Design review of a minibinder against Alicyclobacillus holo-ACP synthase

The target is holo-ACP synthase from Alicyclobacillus, possibly a single domain of it.

Target sequence: MICGIGTDVVEISRIEAALRRHGDRFVHRILHPLEEGLAADFPAGRLAEFVAGRFAAKEAVAKAAGVGLGVMGLQDVAIVLGEGGLRVRFSPALEHAAFARGRWWVSISHSRTVAMAVAVREVCADNPS

Starting binder sequence: HMTLKEKNIKEAEELIKKVKKYDPEIAKEYEKDLEEAKKTESEALITLIDIKLALEELIEENQ

Backbone model:
């Protein structure tokens, strides 16, 4: 049963500008350490797309969970590669939250200028929620 | 609980007070940027993080 859907859109130029001003300090404020590992060797343009996509995905996850990023911190959510596509991982601090249970689906797409993400929360327990 | 947006606003306000001690003109500019970010719904968090980092860097440079 699908119990949440969220979407978000991010202008890549906003991320590019912040990266030019702050470098890795900006990356550390947005990305989970696992996501930083995925981007370690990216050139600047690809890094901006990656960060924009991950930010959009985290906003989408928060919307699908029915919470704001205040409850779900940017470094408490990692969007990582798994078999069959992107997966959502929550830090141990969130493991007891109701939204951390169930199944998460996430997808990221981008053009030259915009990154978009969609997140879907699905409850896969024996009892529907 | 306080949202990440609200937390970043509070932290930026504290940093502006420190910058005002050393450079009141730059502090006024960041106060304007912060007020505009408070009114923005879309991508506000990116802007707030950007402002906060800029203020932290200014403080580090003037210590």
């Amino acid at each position: 049963m699908i119990c949440g859907i969220g979407t978000d859109v991010v202008e890549i130029s906003r991320i590019e500008a912040a990266l030019r001003r702050h470098g890795d300090r900006f990356v550390h404020r947005i990305l989970h350490p696992l996501e930083e590992g995925l981007a370690a060797d990216f050139p600047a343009g690809r890094l901006a797309e990656f960060v924009a996509g991950r930010f959009a995905a985290k906003e989408a996850v928060a919307k699908a969970a029915g919470v704001g990023l205040g409850v779900m911190g940017l470094q408490d959510v990692a969007i990582v590669l798994g078999e069959g596509g992107l997966r959502v991982r929550f830090s141990p601090a969130l493991e007891h939250a109701a939204f951390a249970r169930g199944r998460w689906w996430v997808s990221i797409s981008h053009s030259r200028t915009v990154a978009m993400a969609v997140a879907v929360r699905e409850v896969c327990a024996d009892n529907p929620s | 609980h306080m949202t990440l947006k609200e937390k970043n606003i509070k932290e930026a306000e504290e940093l502006i007070k420190k910058v005002k001690k050393y450079d009141p003109e730059i502090a006024k500019e960041y106060e304007k940027d912060l007020e505009e970010a408070k009114k923005t719904e879309s991508e506000a968090l990116i802007t707030l993080i950007d402002i906060k980092l800029a203020l932290e860097e200014l403080i580090e440079e003037n210590q």

All structures and effects on binding described here are a prediction model's plausible guesses, and none has been measured.

The first mutant puts arginine in place of the binder's Lys52, aspartate in place of Leu53 and valine in place of Glu56, and is predicted to be strongly deleterious. In the starting design, Leu53 in helix 3 rests against the target's His22, Arg25, Phe26 and Arg29, Glu56 forms salt bridges with both arginines, and Lys52 sits near the like-charged Arg29. The mutant cannot be placed reliably. Lost packing and charge pairing are plausible causes, but the replacements cannot be judged separately.

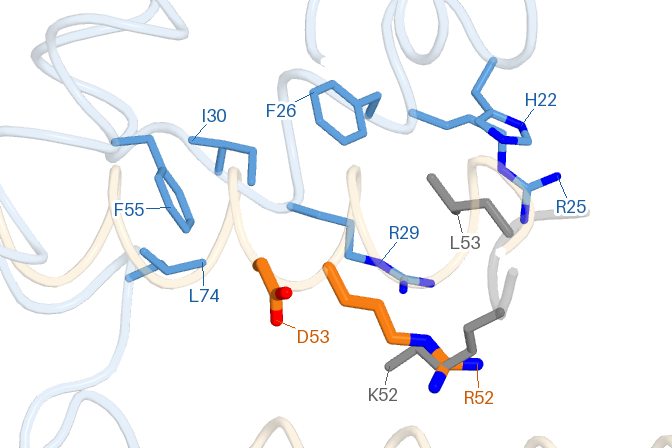
Aspartate in place of Leu53 and arginine in place of Lys52, overlaid on the earlier pose, with old side chains gray, new ones orange and target residues, including His22, Arg25, Phe26 and Arg29, blue. Each close-up shows one of several predicted models, with close polar atoms joined by dashes; some don't hold up in repeat predictions, and the text doesn't count them.

Glutamine in place of Asn8, leucine in place of Glu43 and isoleucine in place of Leu53 are together predicted to be highly deleterious. Asn8 has no lasting target contact, whereas Glu43 pairs with the target's Arg14 and hydrogen-bonds to its Glu11 backbone. No dependable complex emerges. Isoleucine branches closer to the backbone than leucine and may fit position 53 poorly.

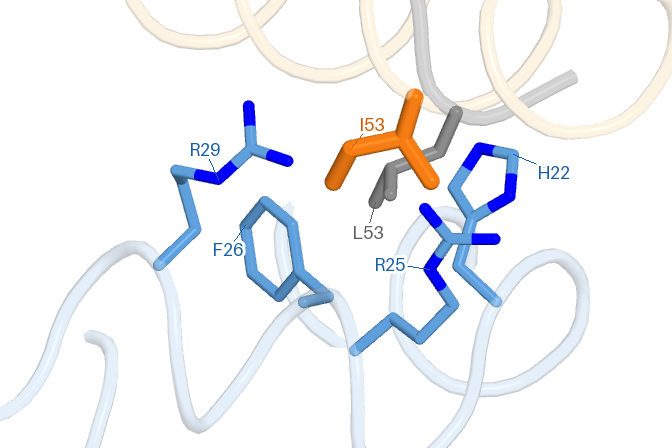
Isoleucine in place of Leu53, beside the target's His22, Arg25, Phe26 and Arg29.

With serine in place of Ala12, isoleucine in place of Val19 and tyrosine in place of Ile49, the predicted effect is deleterious. The first two positions lie in helix 1, without steady target contact, while Ile49 leans on the target's Phe26 and Arg29. Tyrosine may be too bulky there, though the mutant's placement is too uncertain to confirm it.

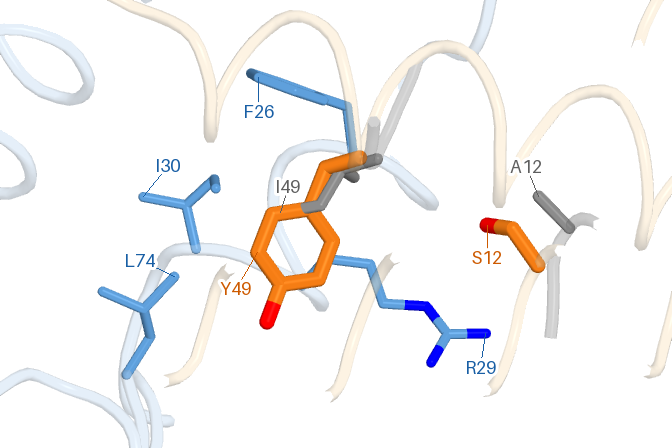
Tyrosine in place of Ile49 and serine in place of Ala12, with the target's Phe26, Arg29, Ile30 and Leu74.

Tyrosine in place of Asn8, serine in place of Thr40 and valine in place of Ile51 are predicted to be beneficial, and this mutant becomes the best design so far. These positions, in helix 1, a loop and helix 3, make no steady target contact before or after. Elsewhere, binder Leu45 reaches the target's Leu69, and binder Glu43 trades packing against the target's Glu11 for a backbone hydrogen bond with its Arg14. The gain seems indirect and cannot be assigned to one replacement.

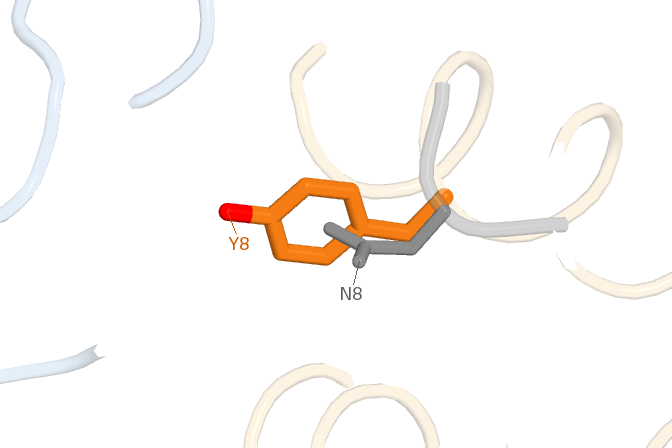
Tyrosine in place of Asn8, with no target residue near enough to show.

Phenylalanine in place of Leu4, methionine in place of Ile49 and lysine in place of Leu53 make a combination predicted to be strongly deleterious. All three original side chains lie against the target, Leu4 at its Leu69 and Leu74. The new arrangement is unresolved, but lysine at 53 would bring positive charge close to the target's Arg25 and Arg29.

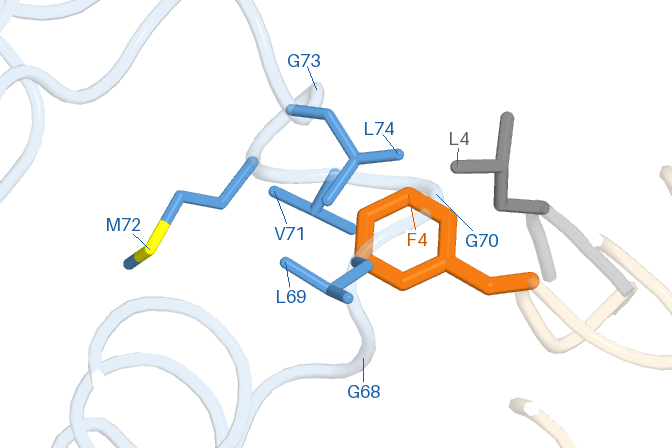
Phenylalanine in place of Leu4, overlaid on the earlier pose beside target residues Gly68 to Leu74.

Glutamine in place of Leu4, on its own, is predicted to be strongly beneficial and is carried forward. Helix 1 gives up its hydrophobic contact with the target's Leu69 and Leu74, and the glutamine only grazes Gly70. Binder Asp33 gains a salt bridge to target Arg21, binder Ser42 gains a hydrogen bond to target Asp8, and binder Lys52 no longer sits close to target Arg29. In exchange, binder Glu43 loses its backbone-mediated hydrogen bonds and binder Glu41 approaches the like-charged target Glu59. Releasing the leucine may let the binder settle into a better overall position.

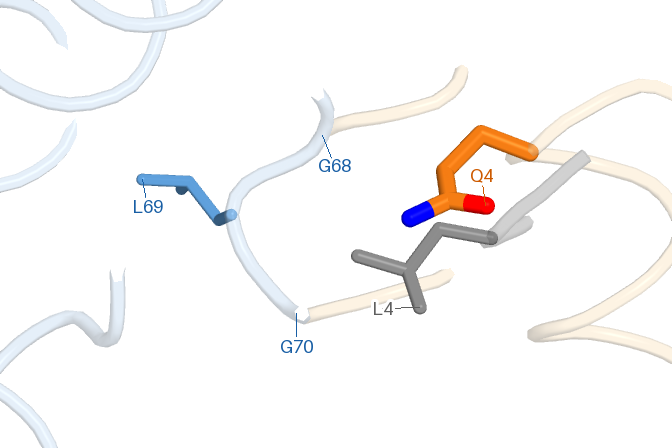
Glutamine in place of Leu4 near the target's Gly68, Leu69 and Gly70, with the old binder overlaid on the new pose.

For asparagine in place of Leu53, the prediction is strongly deleterious. Asparagine still meets the target's His22, Arg25 and Arg29, even hydrogen-bonding to Arg29, but it loses Phe26. Binder Tyr30 also gains a hydrogen bond to target His22. This isolated replacement suggests that leucine's nonpolar fit against the aromatic ring is worth more than the added polar contacts.

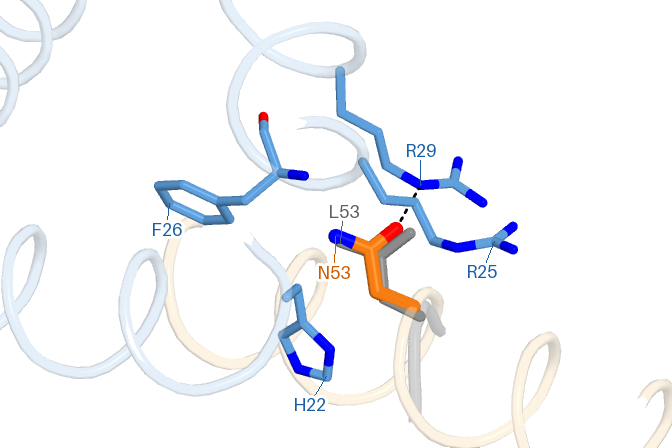
Asparagine in place of Leu53, among the target's His22, Arg25, Phe26 and Arg29.

Aspartate in place of Thr47 is predicted to be highly deleterious. A hydrogen bond from helix 3 to the target's Arg14 becomes a salt bridge, which looks attractive locally. However, the binder's Asp33 and Ser42 lose their partners, and its Lys52 is again near target Arg29. The new charge may draw the binder out of its favorable position.

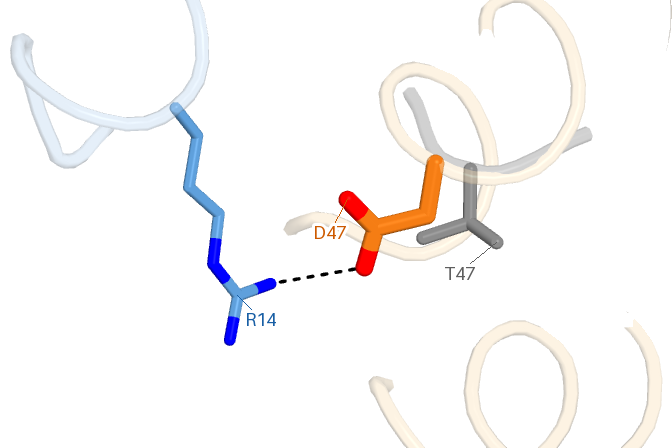
Aspartate in place of Thr47, next to the target's Arg14.

Lysine in place of Glu29, in the binder's helix 2, has a strongly deleterious predicted effect. The glutamate only brushes the target's Arg21, and the lysine finds no steady partner. The binder's links from Asp33 to target Arg21 and from Ser42 to target Asp8 both disappear. Negative charge near Arg21 may therefore matter even without close contact.

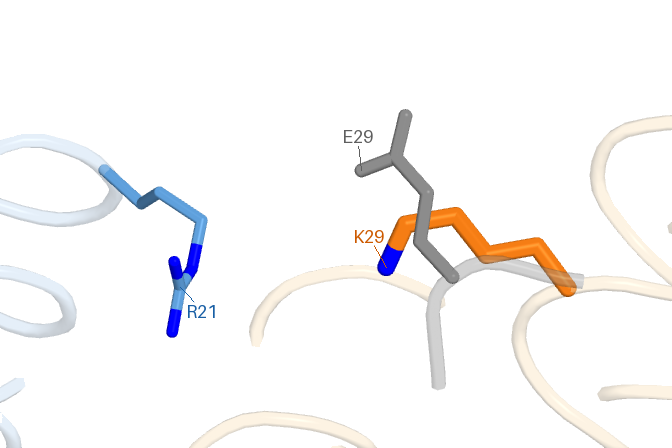
Lysine in place of Glu29, with the target's Arg21.

Lysine in place of Glu57 is predicted to be roughly neutral, and the best design so far is unchanged. Glu57 hydrogen-bonds to the target's His22 and pairs with its Arg25, which lysine merely skims. Binder Glu43 also loses its salt bridge to target Arg14. These contacts appear dispensable, perhaps partly because binder Glu60 still pairs with Arg25.

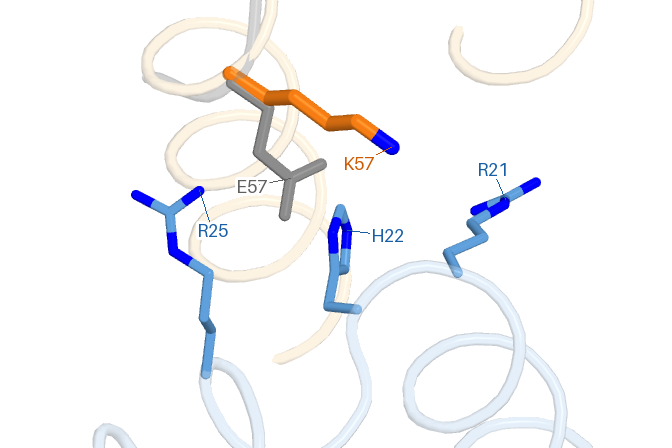
Lysine in place of Glu57, near the target's Arg21, His22 and Arg25.

Placing lysine in place of Asp50 is predicted to be severely deleterious. In the best design so far, this helix 3 aspartate bridges the target's Arg14 and Arg21 and hydrogen-bonds to its His22, with the backbone contributing too. The mutant has no trustworthy bound arrangement, as might be expected from putting a positive charge between arginines.

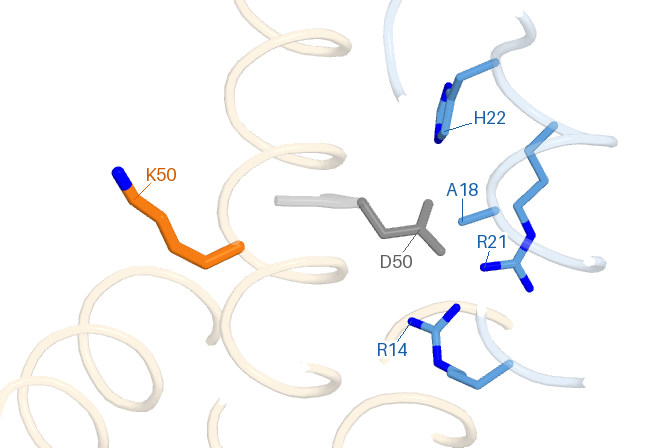
Lysine in place of Asp50, overlaid on the earlier pose with the target's Arg14, Ala18, Arg21 and His22.

Alanine in place of Asp50, together with aspartate in place of Glu56, is predicted to be strongly deleterious. Alanine cannot form salt bridges, and the shorter acid at 56 may not reach the target's Arg29. Either could contribute, and the modelled complex is too uncertain to distinguish them.

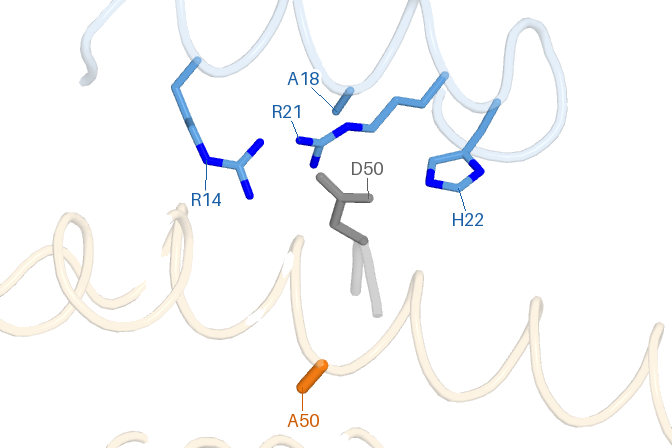
Alanine in place of Asp50, superimposed on the earlier pose by the target's Arg14, Ala18, Arg21 and His22.

The next mutant has glycine in place of Asp33, tyrosine in place of Glu41 and valine in place of Glu43, a set predicted to be deleterious. Tyrosine replaces a like-charge approach to the target's Glu59 with packing, and valine lies against its Arg14 without the former salt bridge. Glycine loses the bridge to target Arg21, while binder Thr47 and Asp50 lose their bonds to Arg14. These polar losses probably outweigh any relief near Glu59.

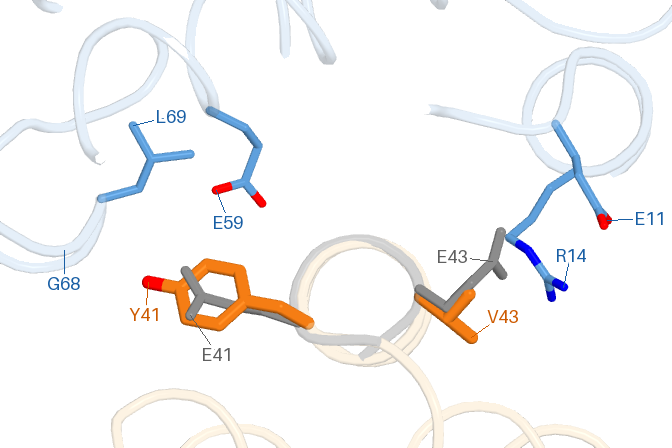
Tyrosine in place of Glu41 and valine in place of Glu43, with target residues including Glu11, Arg14 and Glu59.

Lysine in place of Ser42 and isoleucine in place of Leu45 are jointly predicted to be highly deleterious. Lysine turns the hydrogen bond with the target's Asp8 into a salt bridge but comes near the target's Lys63. Isoleucine keeps contact with target Phe55 and loses Leu69. The binder's Asp33 also parts from target Arg21, and its Asp50 from target Arg14, so the new salt bridge apparently cannot offset the wider disturbance.

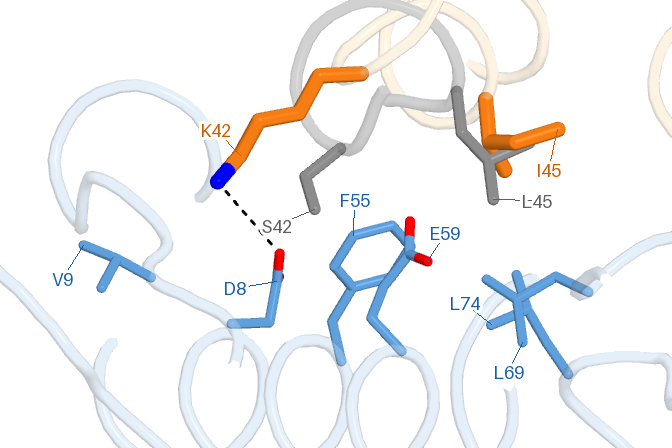
Isoleucine in place of Leu45 and lysine in place of Ser42, with target residues including Asp8, Phe55 and Leu69.

With glycine in place of Glu41 and serine in place of both Thr47 and Asp50, the predicted effect is strongly deleterious. No reliable placement is found. Serine can hydrogen-bond but lacks the charge that Asp50 offers the target's Arg14 and Arg21, and glycine may loosen the start of helix 3.

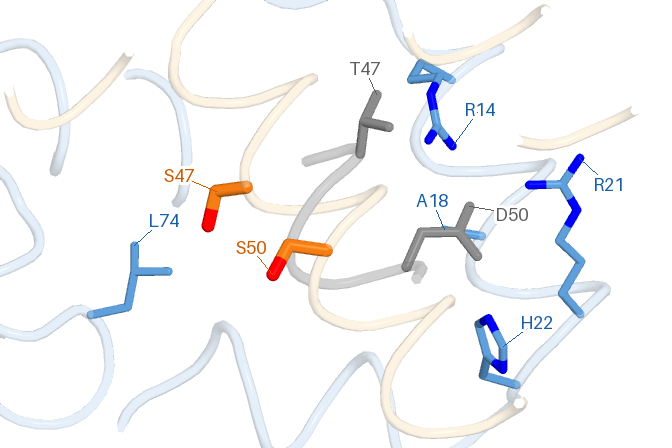
Serine in place of Asp50 and Thr47, overlaid on the earlier pose near the target's Arg14, Arg21 and His22.

Leucine in place of Ile49, serine in place of Asp50 and valine in place of Leu53 are predicted to be severely deleterious as a group. None of the new residues holds a steady contact, so these positions lose both their packing around the target's Phe26 and their salt bridges to its Arg14 and Arg21. Keeping 49 and 53 hydrophobic is not enough in this combination.

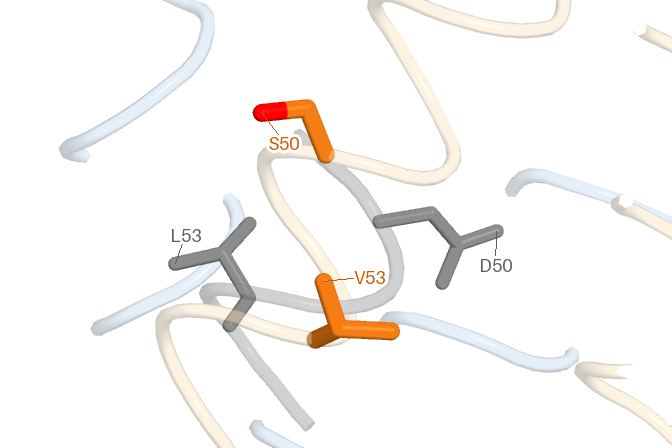
Serine in place of Asp50 and valine in place of Leu53, with the old binder overlaid on the new pose and no target residue within range.

Isoleucine in place of Val19 and leucine in place of Glu43 are predicted to be beneficial, and both are kept. Position 19 still has no steady target contact. Leucine exchanges the salt bridge with the target's Arg14 for packing, plausibly along the arginine's nonpolar stem, while binder Thr47 and Asp50 keep their bonds to it. Neither replacement can take sole credit. Each appeared earlier in a mutant predicted to be deleterious, where the accompanying replacements or the different background may have been responsible.

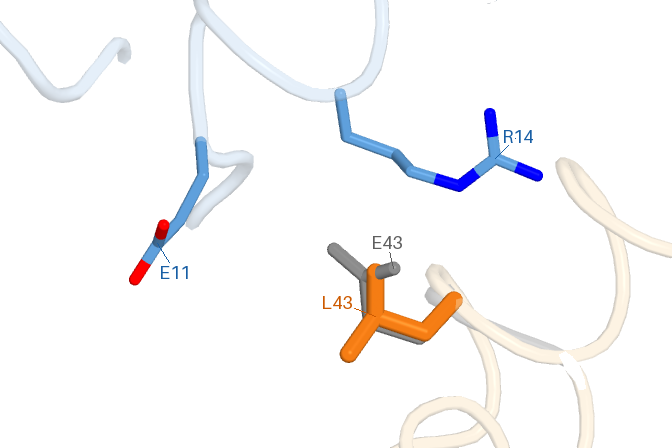
Leucine in place of Glu43, beside the target's Glu11 and Arg14.

Proline in place of Asp50 is predicted to be strongly deleterious. The mutant yields no credible complex. Proline removes the charge facing the target's Arg14 and Arg21 and probably also distorts the middle of helix 3.

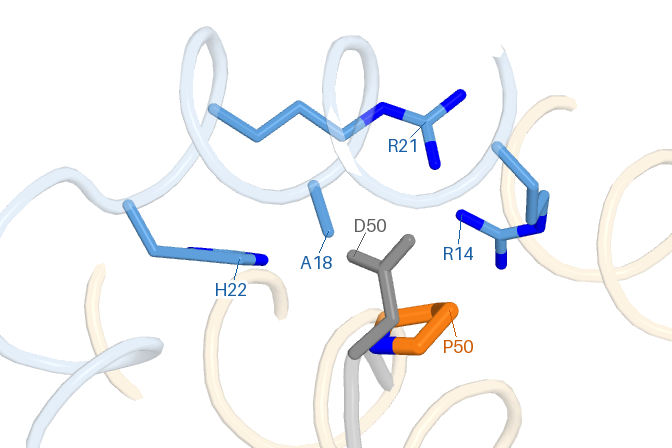
Proline in place of Asp50, overlaid on the earlier pose with the target's Arg14, Ala18, Arg21 and His22.

The best design overall differs from the start by Gln4, Tyr8, Ile19, Ser40, Leu43 and Val51. Together these replacements are predicted to be strongly beneficial, and the interface is modelled with confidence.

Final binder sequence: HMTQKEKYIKEAEELIKKIKKYDPEIAKEYEKDLEEAKKSESLALITLIDVKLALEELIEENQ

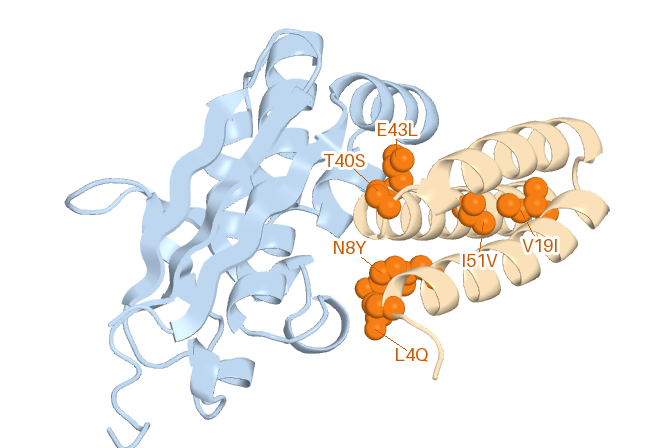
The whole final complex, with the target pale blue, the binder pale orange and side chains that differ from the start as orange spheres.

The predictions favor an interface carried by helix 3, combining hydrophobic packing with acids that face the target's arginines. The clearest preferences are aspartate at binder position 50, engaging the target's Arg14, Arg21 and His22, and leucine at 53, against its Phe26. Every mutant that alters either is predicted to be strongly deleterious. The binder's Leu45, Ile46 and Ile49 extend the nonpolar surface over the target's Phe55, Leu69, Ile15 and Phe26, although none is tested alone.

Around this core, the favored binder offers Thr47 and Leu43 to target Arg14, Ser42 to target Asp8, and the helix 2 residues Tyr30 and Asp33 to target Arg21. Its Glu56, Glu57 and Glu60 meet the target's Arg29 and Arg25, with position 57 tolerating lysine. At position 4, glutamine is strongly preferred to leucine.

The predictions argue against lysine at binder positions 29 and 50, polar side chains at 53, aspartate at 47 and proline at 50. They also favor judging each replacement across the whole interface, since a new salt bridge can come at the expense of contacts elsewhere.